A protein surface that mixes greasy side chains with charged ones poses a chemical problem: a binder must cover the first kind without stranding the second away from water. Here a nanobody faces such a surface, made of helix, strand and loop, on a DUF4440 domain-containing protein from Verrucomicrobiota. All structures and outcomes below are computed predictions, and none has been checked by experiment.

Target: MKFHLRCFRSLVLGLMWLLPAVGAGAEPAVIAALKADQARLAAMAAGDGAALGKLMSDQLNFVHSDGRVESKKDYVQNVLAGDVAYADVKTLDVETTQISADVVVVFGVQQMRKRLGTEWSNITLRYLGVWRNEAGHWRLVAWQSARPSGNSVVPGKK

Starting nanobody: QVQLQESGGGLVQAGGSLRLSCAASGSISPPLIMGWYRQAPGKEREFVAGIYVIGITVYADSVKGRFTISRDNDTVYLQMNSLKPEDTAVYYCAAADRSRGSGLSNMDYWGQGTQVTVSS

Co-folded model of the target and the binder:
């Protein structure tokens, strides 16, 4: 909103139109991060630890909703070993904030069934993921999630 | 600045169908998110359905299986089947772009609304 672009000194104006400005519609980085986040969900549902590994930075700290922290290596190995499985993974909301050309924060709500051992349970998580473009590959660098109160979320509500 | 114009509202008997549409104009590229919200008299506005530019769709539980959101560039549609009297509301189109950190709970642009009335 604060683009006095239309008028001015100016540069800036034709705002919506003068500058291809980045002020209108989705940016390539935002689209790439959203696609990477969706690929993460698909890889989780498939138990595809190799695909998960390609989506994760070697610098990742993955903070689970209970506060436990995993490295990329441990997270991927647990999936490959079948120690955890996921099914019915879906997005209930997702928002993005572009920090720079190469960094996008994705804040979302995902719902899934999760198996630990032999028991399946339904889980809803609010999460924040930091995605970074690493030489043309968008990778998760930081992750934190939390369980909503009452394990329920109304889409379109915070 | 994005402008939104809804159409397709009206009166329909329970069990019937309507198709809403909303065109966004003034955008250089498609909005990141487009969606539908509704407000019945005396109630807060509530989320109905949303669609992201990359194809993610999200539905409120009350409309799953009956409503379908779809998108063609800058136009969003809501196909509303098996309508019930409790679907009676003003339906608002909304859109968000990436520059505001927007999501389904904080859309940036809103239409004027179109009335949907479902008679029993």

Residues are numbered sequentially along each chain, not by an antibody scheme. Each round mutates the template, meaning the best nanobody so far, and is compared with it.

## Round 1: Y52 and S105

In the binder's CDR2, Y52 hydrogen-bonds to target D93 and the backbone of V94, and rests against V94. In CDR3, S105 lies along target G156, K157 and K158. What happens with Y52F and S105T?

The variant ranks far lower, with no reliable pose. Phenylalanine lacks the hydrogen-bonding hydroxyl and threonine adds a methyl group; either could be responsible.

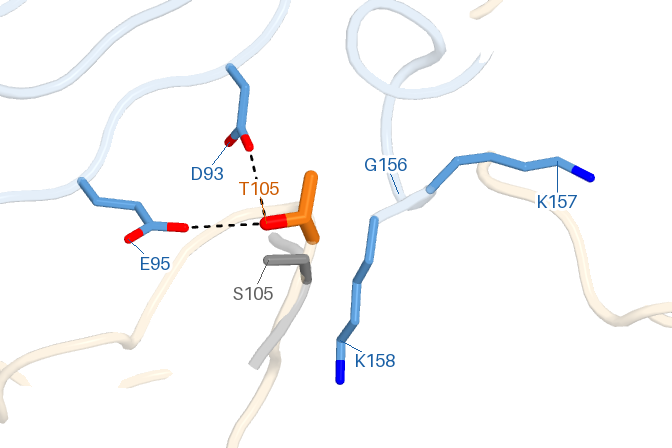
S105T near target D93, E95 and G156 to K158, with the old side chain gray, the new one orange and target residues blue. Dashes in these pictures mark polar contacts in a single prediction; a bond that most other predictions lack is treated as absent in the text.

## Round 2: I54 and I56

Binder I54 packs against L34 and K35 of the target helix, and I56 against target Q38 and T91. How do I54M and I56T fare?

They rank far lower, and the complex becomes uncertain. Flexible methionine or smaller, polar threonine may fill this patch poorly, but their effects cannot be separated.

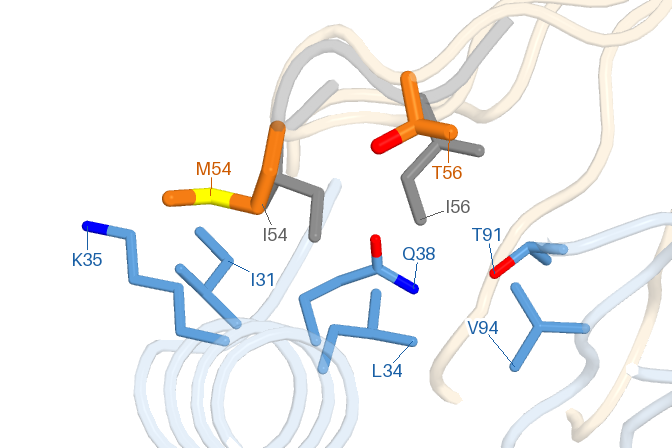
I54M and I56T laid onto the earlier pose, near target L34, K35, Q38 and T91.

## Round 3: S105

What does S105E alone do to the binder serine beside target G156 to K158?

It ranks far lower and yields no trustworthy pose. Although the lysines might seem to invite an acid, glutamate may be too large here, and target D93 and E95 could repel it.

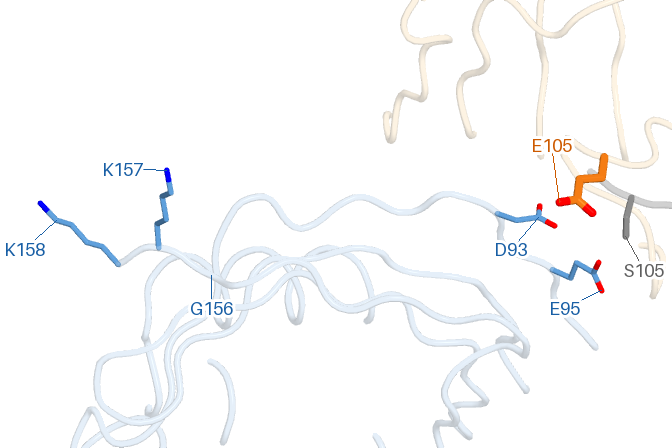
S105E with target D93, E95, G156, K157 and K158.

## Round 4: G101

G101 in CDR3 only grazes target E95, T96 and T97. What follows from G101K?

The design ranks higher and becomes the template. The lysine lies against target E95 and forms a salt bridge with it. The pose shifts: binder R100 and S102 gain backbone hydrogen bonds to target Q98 and T96, while binder P30 and L32 leave target A26. The charge pair probably helps align CDR3 with the strand.

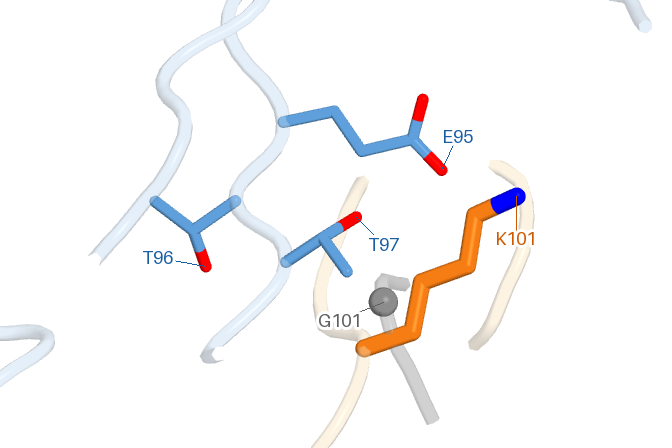
G101K with target E95, T96 and T97.

## Round 5: S102

Binder S102 now bonds to target T96, backbone to backbone. Does S102V make a difference?

It ranks higher and is carried forward. The backbone bond persists, and binder S105 gains a hydrogen bond to target E95, though binder L32 loses touch with target V30. Valine favors an extended backbone, which may steady the pairing.

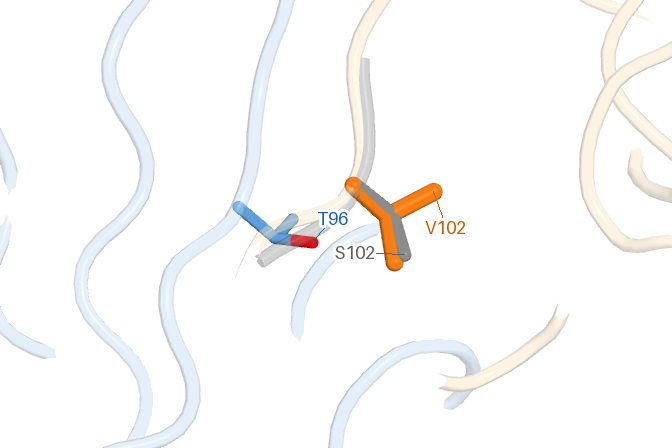
S102V beside target T96.

## Round 6: R100

Binder R100 makes a backbone hydrogen bond with target Q98. Where does R100K land?

The ranking is essentially unchanged, so the template stays. Lysine keeps both the backbone bond and the positive charge, suggesting that arginine's particular head group adds little.

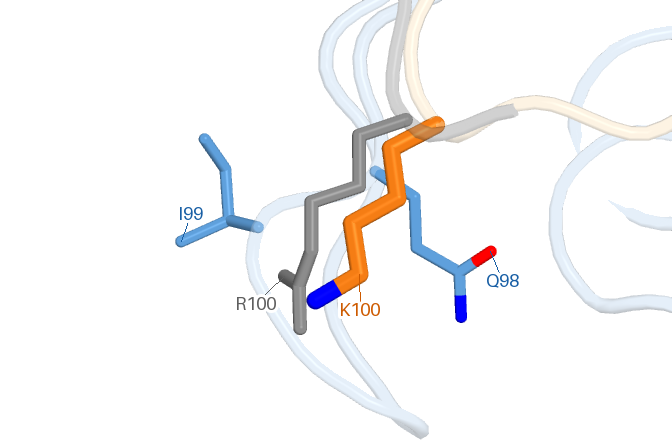
R100K with target Q98 and I99.

## Round 7: V102 and S105

Binder V102 pairs with the backbone of target T96, while S105 bonds to target E95 and touches G156. What comes of V102W with S105E?

This pair ranks far lower, without a dependable pose. S105E was already costly alone on an earlier template, so little can be inferred about tryptophan.

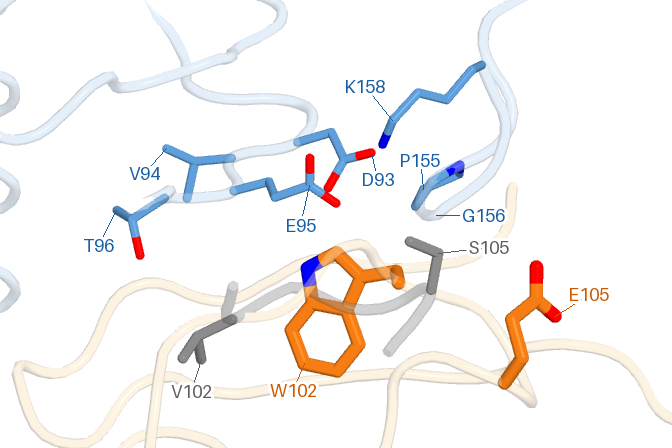
V102W and S105E laid onto the earlier pose, near target E95, T96, G156 and K158.

## Round 8: Y52 and S105

Binder Y52 rests on target V94 and bonds to its backbone, and S105 still meets target E95 and G156. How does the design respond to Y52L and S105Q?

It ranks far lower, and its placement is unresolved. Leucine cannot supply tyrosine's hydrogen bond, and neutral glutamine may simply be too long. Either would account for the drop.

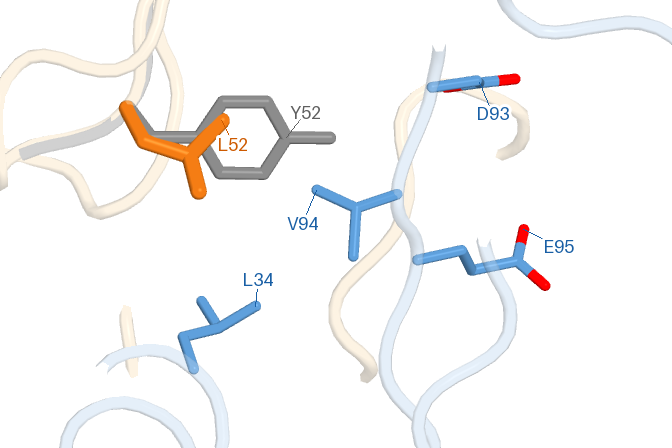
Y52L laid onto the earlier pose, with target L34, D93, V94 and E95.

## Round 9: T57 and R100

T57 in CDR2 just brushes target T91, and binder R100 bonds to the backbone of target Q98. What is the effect of T57I plus R100K?

The variant ranks about level, and neither mutation is kept. Both positions contact the target as before, while binder I54 picks up target I31. Position 57 seems too peripheral for this swap to matter much.

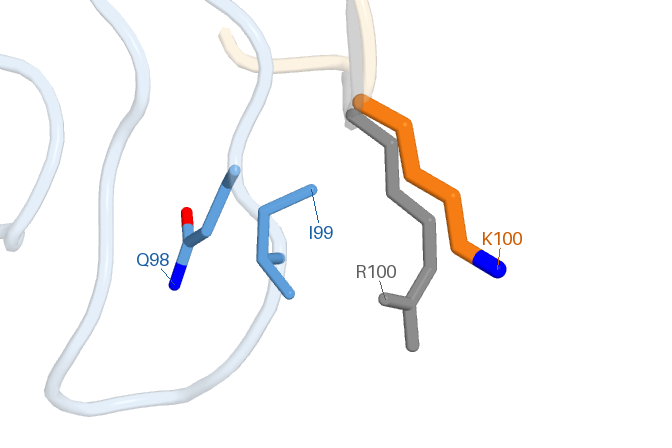
R100K next to target Q98 and I99.

## Round 10: I56

Binder I56 sits against target Q38 and T91, both polar. How does I56Q compare?

Far lower is where it ranks, with no convincing pose. Isoleucine probably covers the carbon-rich parts of those neighbors, where an amide would lose water without finding good partners. The drop with threonine in round 2 fits that reading.

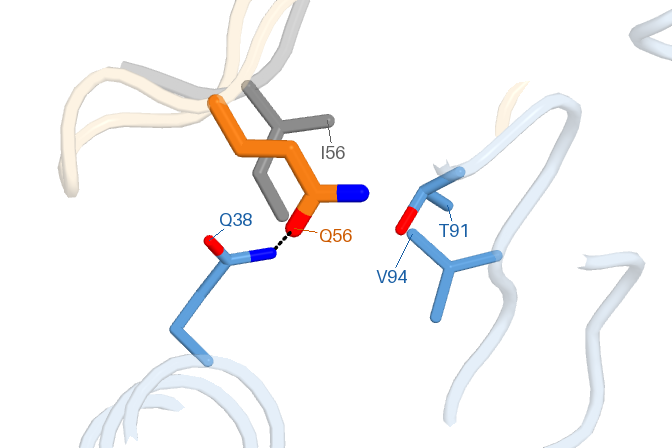
I56Q with target Q38, T91 and V94.

## Round 11: T57 and V58

Binder T57 skims target T91, and V58 packs against target L92 and P155. What do T57L and V58I bring?

Together they rank higher, and both enter the template. L57 remains marginal, whereas I58 keeps valine's contacts and also reaches target D93. Its extra carbon may fill space between strand and loop, though neither mutation is tested alone.

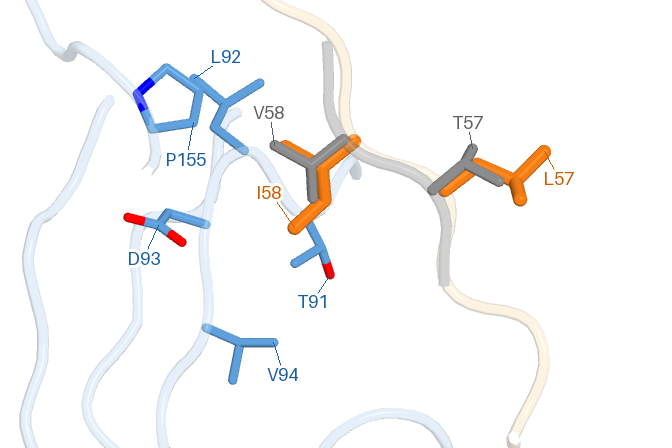
V58I and T57L with target T91, L92, D93, V94 and P155.

## Round 12: I56 and S99

Binder I56 contacts target Q38 and T91, while S99 in CDR3 has no lasting partner. What happens under I56L and S99P?

The result ranks higher and replaces the template. L56 keeps the same neighbors, and P99 lightly meets target V30 and Q98. Binder V53 now packs against target I31, and V102 against target V30. Leucine preserves the greasy character and proline may stiffen the loop, but the credit cannot be divided.

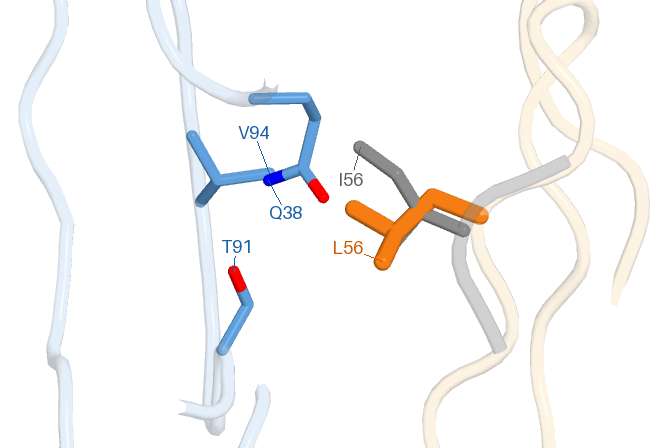
I56L with target Q38, T91 and V94.

## Round 13: L104

L104 in CDR3 makes only glancing contact with target D93, P155 and G156. What does L104V do?

It ranks far lower. Valine has no consistent target contact, and the pose moves. Binder I58 loses target D93 and binder S105 loses its bond to target E95, although binder K101 escapes the like charge of target K158. Leucine's light contacts do not explain so large a drop; it may support the loop's shape.

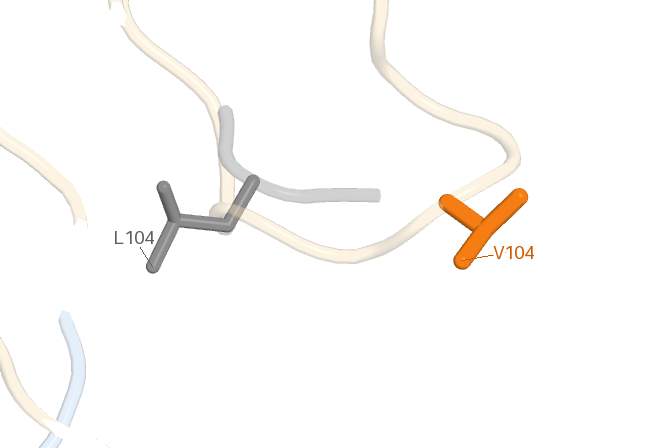
L104V, with the old binder laid onto the new pose and no target residue close enough to draw.

## Round 14: I54 and P99

Binder I54 lies on target L34 and K35, and P99 grazes target V30 and Q98. How do I54A and P99Y turn out?

The design ranks far lower and cannot be placed with confidence. Alanine may leave a gap against the helix, or tyrosine may crowd or loosen CDR3.

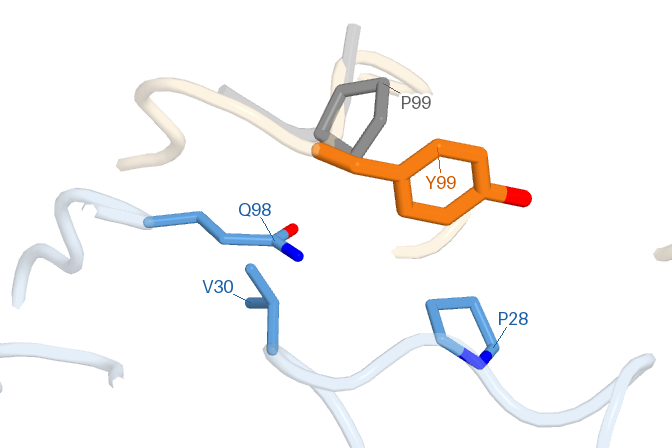
P99Y with target P28, V30 and Q98.

## Round 15: I28 and Y52

I28 in CDR1 has no regular target contact, whereas binder Y52 still packs and hydrogen-bonds at target V94. What follows from I28F and Y52M?

These rank far lower, leaving the pose in doubt. As with phenylalanine and leucine at 52, the hydroxyl is gone. That suggests a common cause, though a second mutation is present each time.

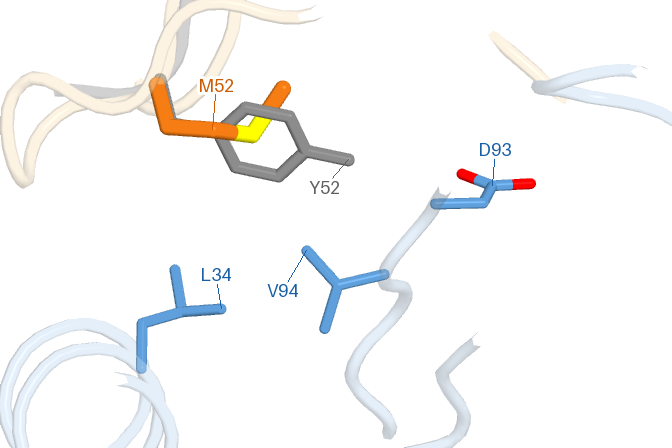
Y52M laid onto the earlier pose, with target L34, D93 and V94.

## Round 16: R100 and V102

Binder R100 and V102 make backbone bonds with target Q98 and T96, and V102 also touches target V30. Where do R100Q and V102N leave the design?

It ranks far lower, and no credible pose emerges. Asparagine is more polar than valine and less inclined to form a strand, while glutamine removes a positive charge. Either change might unsettle the pairing.

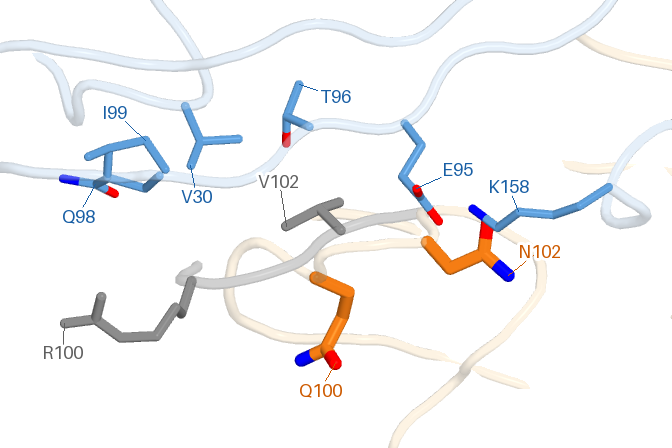
V102N and R100Q laid onto the earlier pose, near target V30, E95, T96 and Q98.

## What this target wants

The best design is the template from round 12, carrying I56L, T57L, V58I, S99P, G101K and S102V. It ranks far higher than the start, and its predicted interface is confident.

Final nanobody: QVQLQESGGGLVQAGGSLRLSCAASGSISPPLIMGWYRQAPGKEREFVAGIYVIGLLIYADSVKGRFTISRDNDTVYLQMNSLKPEDTAVYYCAAADRPRKVGLSNMDYWGQGTQVTVSS

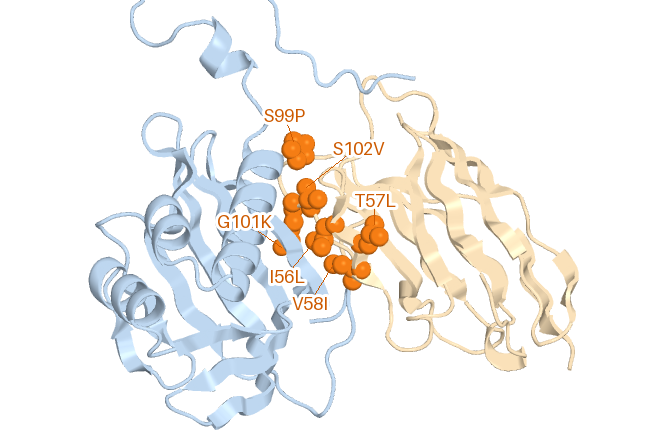
The final complex, with the target pale blue, the binder pale orange and side chains that differ from the start as orange spheres.

In CDR2, the predictions favor greasy side chains: valine at 53 against target I31, isoleucine at 54 against target L34 and K35, leucine or isoleucine at 56 against target Q38 and T91, and isoleucine at 58 against target L92, D93 and P155. They also favor keeping tyrosine at 52 to hydrogen-bond with the backbone of target V94.

In CDR3, they favor a backbone paired with target T96 and Q98, with arginine or lysine at 100, valine at 102 and a lysine at 101 that reaches target E95. Leucine at 104 and a small serine at 105 appear worth preserving, and proline is accepted at 99.

The clearest things to avoid, each shown by a single mutation, are glutamine at 56, valine at 104 and glutamate at 105. Replacing Y52 or I54, or putting asparagine at 102, also looks unfavorable in the predictions, though that evidence comes only from paired mutations.